Scientist: The surface this antibody Fv covers is a methionine-rich patch of helices and loops on a bacterial SCP2 domain-containing protein.

The target is: MSLKELFAGLQEKINSDPSKIAGIAATYQFCLSGEGGGDYNVVFADGTGQVNEGLADNANITIRMEAVDFLDLTTGKLDAMGAFMTGKLKVEGDMSLAMRLQGLLG

The starting binder is: VH: QITLKESGPTLVKPTQTLTLTCTFSGFDLDARGSGVSWIRQPPGKALEWLASILYNDYTVNNPSLKSRLTVTKDTSKNQVVLTMTNMDPVDTATYYCARNLFYGFLLLGFDVWGQGTLVTVSS VL: DIQMTQSPSSLSTSVGDRVTITCRASQGVSSNLAWYQQKPGKAPKLLIYAASILQSGVASRFSGSGSGTDFTFTISSLQPEDVATYFCQQSYKKPPTFGQGTKLEIK

Here is the predicted structure of the unmutated complex.
């Protein structure tokens, strides 16, 4: 599965169940390095969310990982607590927004 | 009430392997989101995190100590075990076990600590 | 590793005084910073986590603030039982690291 496919699926998930994003007003930046990597952002506003390629101007939270680790994270092959504790998952910005991310990706 | 208590030798010789046991009660280390860490404090110096073990047996070691550390758990006995190889006088410290404080997947600190055990490394 | 630098290294003040201790991280740690109290011969006790959230059972005279690299710990009115060493600790980036501590004494 590629990052493009993953983020397309995330867009579909957001569109199909707006209750999971209710009350989120923030921009999430994903900076995914290495083979198959790329930058993606997700903008939540007014009860909707939009997935975009590239860097956002003003992200509230930035997630940094190698792309292969991120794919393993989203499939459950990599434990989020373990990834954070090993430094494979780096979180910059508003840490409280990271809690909502786990529900969206998982 | 949550408690943790360290046990093991208080004196080891250089090059020996240290094995410490943390016996805990009042929480379930197999419960999702649970973890225990080993942290040491050399006399008069800052605390140093050594390693953590999580509910799903995932382990994380301080990179500065790399392969010297092994952490295991036996939740049927409410125990976490630290093994540290090739001890040196600079490893003289009080060794603590502590429960990890998590908020989701984020480690925020260590909310309950054992009393600690002083380990002296000397010939 | 992220270095945590505390100021001052020691402090002597009077009961009832306001106490302020600072902690500076060598890199941004967002709000992932904790404060501990350690009395001689005892284990550390968690007072504050996430920079400003008071741990359950901790007296309200203790507070924390800050984000990024600069953090402040405050005791609003010093009590005799507050004599201890205080440490900050980040867990934003592996390994979690601790400050050297601030020794607080009463005049």
């Amino acid at each position: 599965m590629s990052l493009k496919e993953l983020f397309a699926g995330l867009q579909e998930k957001i569109n199909s169940d707006p209750s999971k994003i209710a009350g989120i007003a923030a921009t999430y930046q994903f900076c995914l390095s290495g083979e198959g990597g790329g930058d993606y952002n997700v903008v939540f506003a007014d009860g909707t969310g939009q997935v975009n390629e590239g860097l956002a101007d003003n992200a509230n939270i930035t997630i940094r990982m190698e792309a292969v680790d991120f794919l393993d994270l989203t499939t459950g092959k990599l434990d989020a607590m373990g990834a954070f504790m090993t430094g494979k998952l780096k979180v910059e910005g508003d840490m409280s927004l990271a809690m909502r991310l786990q529900g969206l990706l998982g | 009430q949550i408690t943790l208590k360290e046990s093991g030798p208080t004196l080891v010789k250089p090059t020996q392997t240290l094995t410490l046991t943390c016996t805990f009660s009042g929480f379930d280390l197999d419960a999702r989101g649970s973890g225990v860490s080993w942290i040491r404090q050399p006399p008069g110096k800052a605390l140093e995190w050594l390693a953590s073990i999580l509910y799903n047996d995932y382990t994380v070691n301080n990179p500065s100590l790399k392969s010297r550390l092994t952490v295991t758990k036996d939740t049927s006995k409410n125990q976490v075990v630290l093994t540290m190889t090739n001890m040196d006088p600079v490893d003289t410290a009080t060794y603590y076990c502590a429960r990890n404080l998590f908020y989701g997947f984020l480690l925020l600190g260590f909310d309950v600590w054992g009393q600690g055990t002083l380990v002296t490394v000397s010939s | 590793d992220i270095q945590m630098t505390q100021s001052p290294s020691s402090l002597s003040t009077s009961v009832g005084d306001r106490v302020t201790i600072t902690c500076r991280a060598s890199q941004g740690v967002s709000s992932n910073l904790a404060w501990y109290q350690q009395k001689p011969g005892k284990a550390p006790k968690l007072l504050i986590y996430a920079a400003s959230i008071l741990q359950s059972g901790v007296a309200s005279r203790f507070s924390g603030s800050g984000s990024g690299t600069d953090f402040t710990f405050t005791i609003s009115s010093l009590q005799p039982e507050d004599v201890a060493t205080y440490f900050c600790q980040q867990s934003y980036k592996k390994p979690p690291t601790f400050g050297q501590g601030t020794k607080l004494e009463i005049k």

How do they meet?

Colleague: All structures and binding outcomes here are computed, not measured. Binder residues carry HC or LC for heavy or light chain, and each chain is numbered sequentially. The third heavy-chain loop, CDR-H3, lies against target M81, F84, M85, M95 and M99. CDR-H2 reaches target D79, and the light chain hydrogen-bonds to the backbone of target V91 and G93. Each variant is built on and compared with the best design so far, the reference.

Scientist: Which is predicted to bind more tightly, the start or a variant with HC V60→S and HC L106→W?

Colleague: The start. Its HC V60 touches target M85 and T86, and HC L106 meets target F84 and M95. The variant cannot be placed reliably, so lost packing with serine or crowding by tryptophan is only a guess.

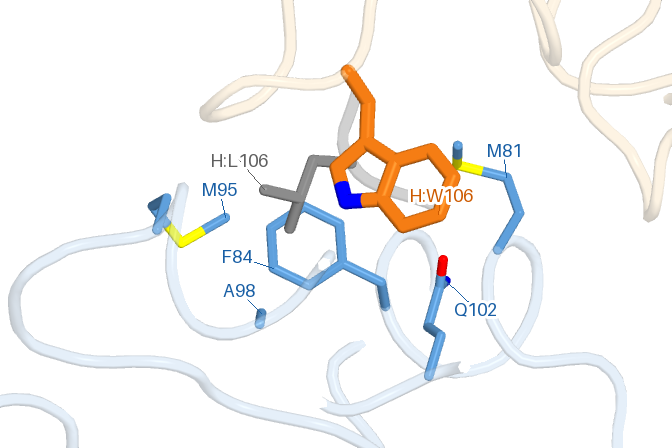
HC L106→W, old side chain gray and new orange, with target M81, F84 and M95 among the blue residues. Throughout, dashed lines are the polar contacts of just the one model drawn; the text follows the consensus of the predictions, so the two can differ.

Scientist: Does HC Y58→E with HC Y103→L retain, exceed or fall short of the reference's predicted binding?

Colleague: It far exceeds it and becomes the reference. Both positions keep their partners, target G82 and M99 respectively, while HC L106 gains target A98 and HC F105 loses target F84. The glutamate sits near the like charge of target D79, so the contacts don't readily explain the gain.

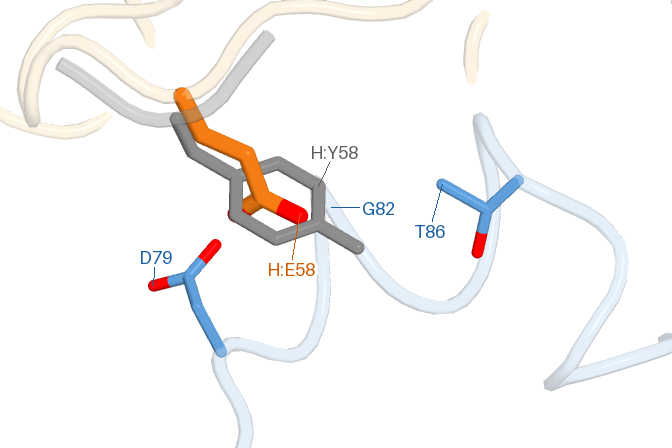
HC Y58→E beside target D79, G82 and T86.

Scientist: If HC F105→W and HC L107→S were the only differences, would binding stay the same?

Colleague: No, it is predicted to drop sharply. HC F105 nestles among target A80, M81, L89, V91 and A98, and HC L107 covers target F84 and M85. No dependable structure emerges, but tryptophan may be too bulky, or serine too small and polar.

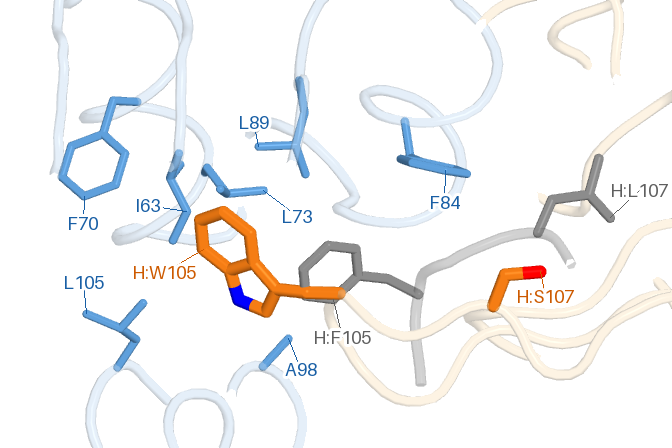
HC F105→W and HC L107→S with target L73, F84, L89 and A98.

Scientist: With HC F105→L and LC N32→L, would the binder hold on more firmly?

Colleague: No, less firmly in the prediction. HC L105 keeps target A80 and L89 but trades M81, V91 and A98 for F84 and L101. LC position 32 touches target M95 either way. An aromatic ring may fill the hollow better, though neither change is isolated.

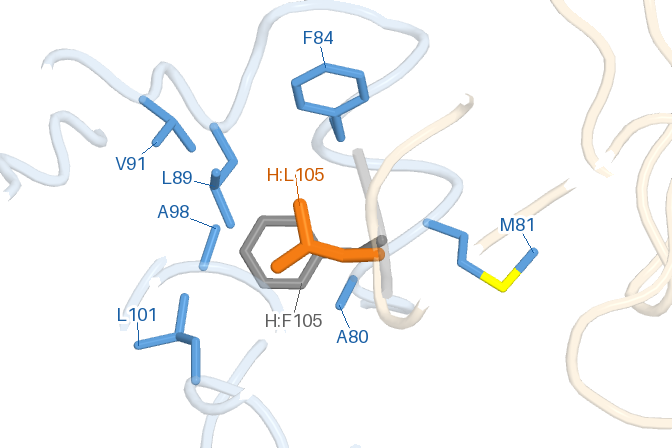
HC F105→L among target A80, F84, L89 and L101.

Scientist: Is HC N56→Y with HC N100→Y a gain, a loss or neutral?

Colleague: A large predicted loss. The asparagines only graze the target, whereas HC Y56 rests on target D79 and HC Y100 on target M81 and M85. However, HC F102 loses target M85 and HC F105 loses target M81, so the added bulk may displace useful neighbours.

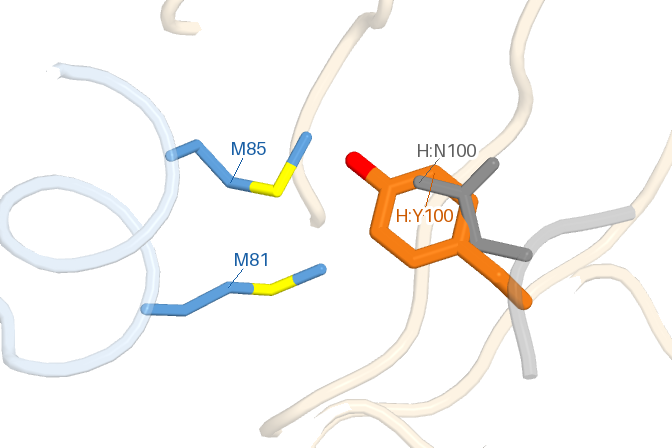
HC N100→Y with target M81 and M85.

Scientist: Compare HC S34→K plus HC L107→F with the reference. Which binds more tightly?

Colleague: Neither; the predictions look equivalent, and the reference stays. HC position 34 hardly reaches target M81 either way. Phenylalanine covers target F84 and M85 as leucine does, suggesting that either hydrophobic side chain serves.

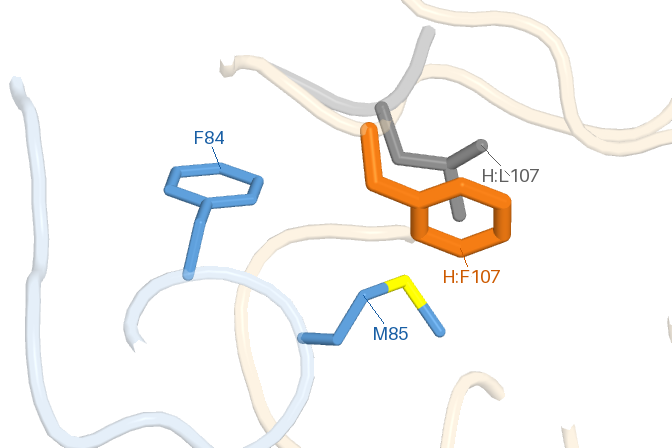
HC L107→F against target F84 and M85.

Scientist: Does HC L106→V with LC K94→S match, exceed or fall short of the reference?

Colleague: It exceeds its predicted binding by far, and both changes carry forward. Valine keeps target F84, V91 and A98 but releases M95, which HC L108 picks up. LC position 94 swaps packing against target T86 for a hydrogen bond to the backbone of target M85. Smaller side chains may let the loops settle better.

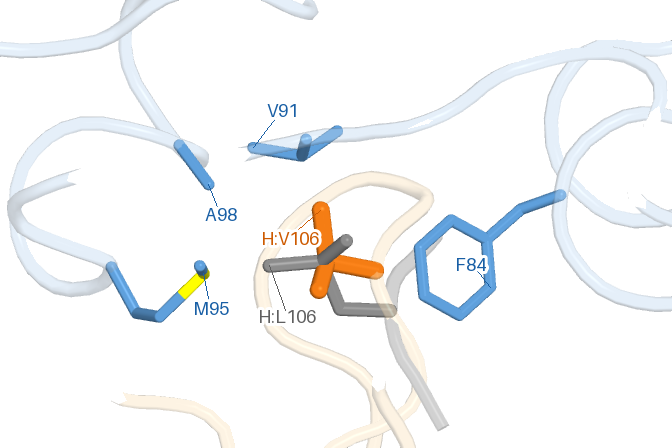
HC L106→V with target F84, V91, M95 and A98.

Scientist: If only LC S31→G and LC N32→D differed, would binding be unchanged?

Colleague: No, it is expected to decrease. Glycine removes the serine's hydrogen bond to the backbone of target G93. Aspartate, like asparagine, just brushes target F84 and M95, but brings a charge to these nonpolar neighbours. Either could be costly.

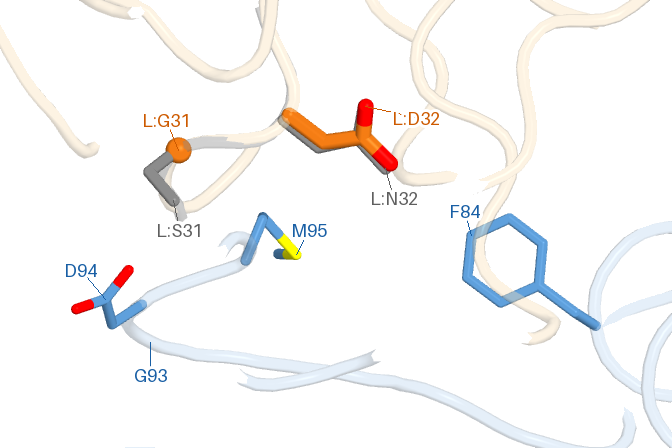
LC S31→G and LC N32→D near target F84, G93 and M95.

Scientist: Had LC N32→D come with HC G104→A instead, would the grip be firmer than the reference's?

Colleague: No, the modelled grip is far weaker. The aspartate now presses on target M95. Alanine, like glycine, only skims target M81, A98, M99 and Q102, yet HC L103 loses target S96 and HC F105 loses target Q102. The loop may need glycine's backbone freedom.

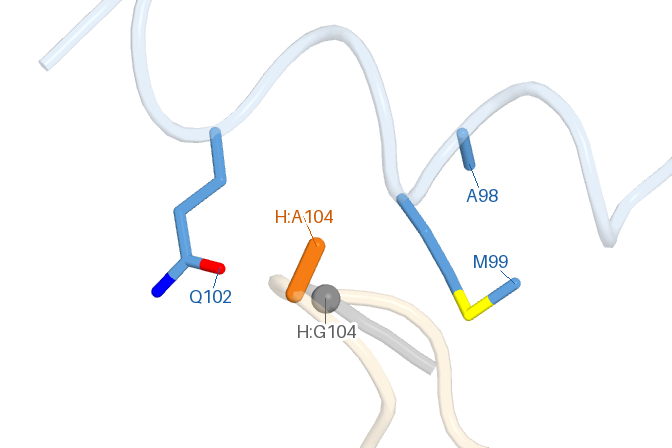
HC G104→A beside target A98, M99 and Q102.

Scientist: How would you label HC L108→H with LC S30→D: gain, loss or neutral?

Colleague: Loss, and a large one by prediction. Histidine gives up most of leucine's contact with target M95. Aspartate preserves serine's packing against target E92 and its hydrogen bond to the backbone of target G93. That points toward the histidine, although a new charge beside acidic target E92 could also hurt.

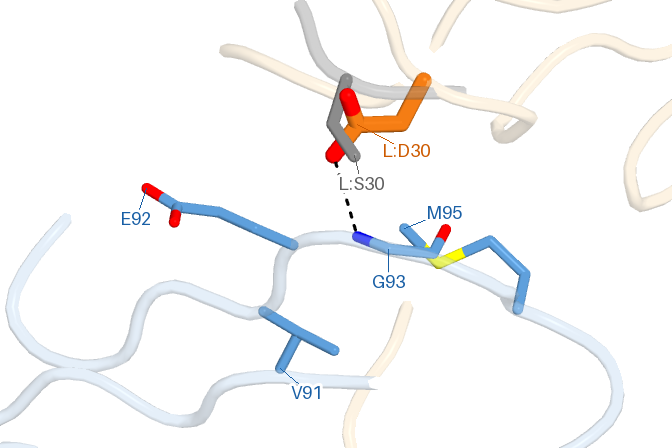
LC S30→D with target V91, E92, G93 and M95.

Scientist: Which binds more tightly, the reference or HC L107→F with LC S31→L?

Colleague: The reference, by a wide computed margin. Phenylalanine again keeps target F84 and M85, while LC L31 loses the hydrogen bond to target G93. Since the phenylalanine appears tolerated in an earlier pairing, the light-chain change is the likelier cause.

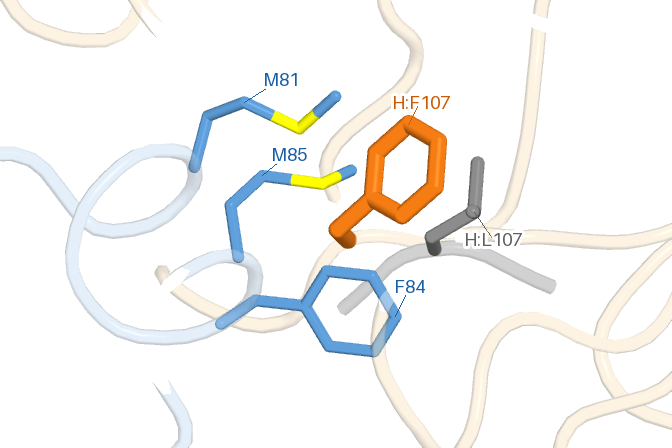
HC L107→F with target M81, F84 and M85.

Scientist: Does HC G33→M with LC S30→M retain, exceed or fall short of the reference's binding?

Colleague: It is predicted to fall short. HC M33 makes only glancing contact with target M81 and Q102. LC M30 still lies against target E92, but LC positions 30 and 31 both lose their hydrogen bonds to target G93, plausibly loosening that edge.

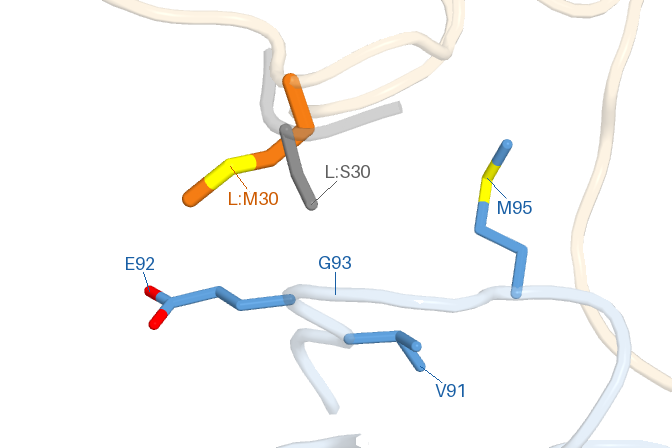
LC S30→M near target E92, G93 and M95.

Scientist: With HC Y55→M and HC L108→Y as the only differences, would binding remain the same?

Colleague: No, predicted binding increases, making this the reference. HC M55 hydrogen-bonds to target D79 through its backbone and packs against target L78 and D79, leaving tyrosine's partner M81. Where leucine meets only target M95, HC Y108 lies against target M95 and M99 and hydrogen-bonds to both backbones. That dual role may help, but the whole pose shifts, so credit is uncertain.

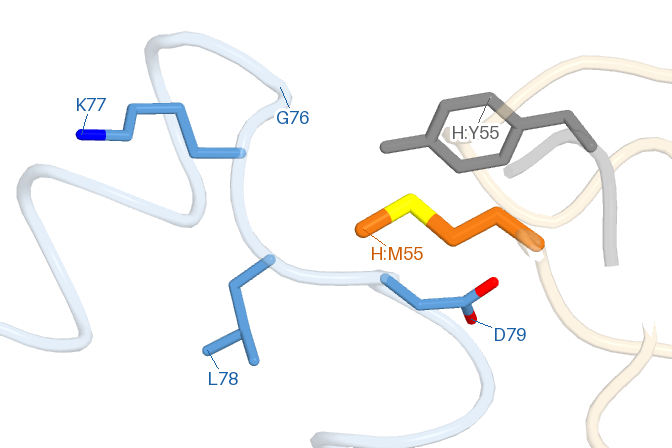
HC Y55→M near target L78 and D79, with the old binder laid onto the new pose.

Scientist: Would HC Y108→L with LC S31→L hold the target more firmly?

Colleague: No, far less firmly, as modelled. HC L108 loses both of tyrosine's hydrogen bonds and scarcely reaches target M95, and HC M55 loses its bond to target D79. LC position 31 goes from faint contact to packing against target M95. This fits a useful tyrosine, though LC S31→L also features in an earlier loss.

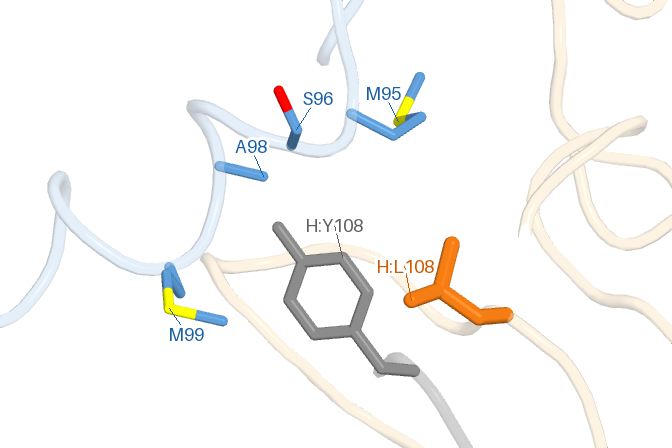
HC Y108→L with target M95, S96, A98 and M99.

Scientist: Gain, loss or neutral for HC G104→E with LC S94→R?

Colleague: A predicted loss. Glycine's backbone hydrogen bond to target Q102 gives way to glutamate lying against nonpolar target A98 and L101, probably a poor home for a charge. HC Y108 also loses its bond to target M99. Arginine, like serine, touches target M85.

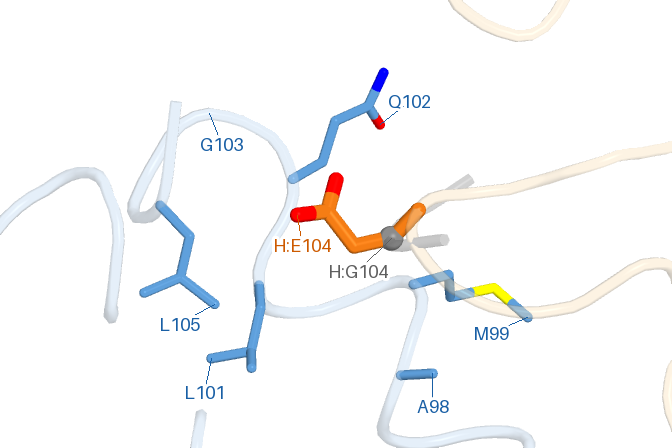
HC G104→E among target A98, L101 and Q102.

Scientist: Which design is best overall?

Colleague: The one carrying HC Y55→M, HC Y58→E, HC Y103→L, HC L106→V, HC L108→Y and LC K94→S, which is predicted to bind far better than the start.

Its sequence is: VH: QITLKESGPTLVKPTQTLTLTCTFSGFDLDARGSGVSWIRQPPGKALEWLASILMNDETVNNPSLKSRLTVTKDTSKNQVVLTMTNMDPVDTATYYCARNLFLGFVLYGFDVWGQGTLVTVSS VL: DIQMTQSPSSLSTSVGDRVTITCRASQGVSSNLAWYQQKPGKAPKLLIYAASILQSGVASRFSGSGSGTDFTFTISSLQPEDVATYFCQQSYKSPPTFGQGTKLEIK

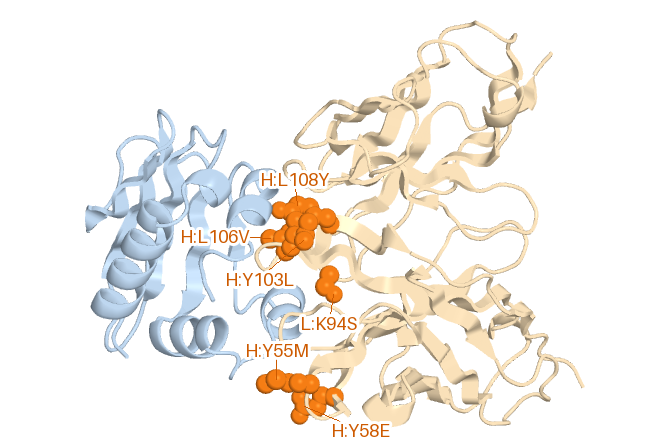
The final complex, target pale blue and binder pale orange, with side chains that differ from the start as orange spheres.

Scientist: What does this target want from a binder?

Colleague: The changes come in pairs, so individual preferences are inferences. The predictions favor a hydrophobic CDR-H3 with carefully sized side chains: aromatic HC F105 reaching target L73, A80, L89 and L105, compact HC V106 against target F84 and V91, and leucine or phenylalanine at HC 107 over target F84 and M85. They also favor flexible HC G104, and HC Y108 for combining packing with hydrogen bonds at target M95 and M99.

Around that core, they favor HC M55 beside target D79 and small polar serines at LC 30, 31 and 94. They argue against bulky replacements for those serines, tyrosines at HC 56 and 100 together, the tryptophan pairings at HC 105 and 106, and acidic side chains at HC 104 or LC 32, which face nonpolar target surface.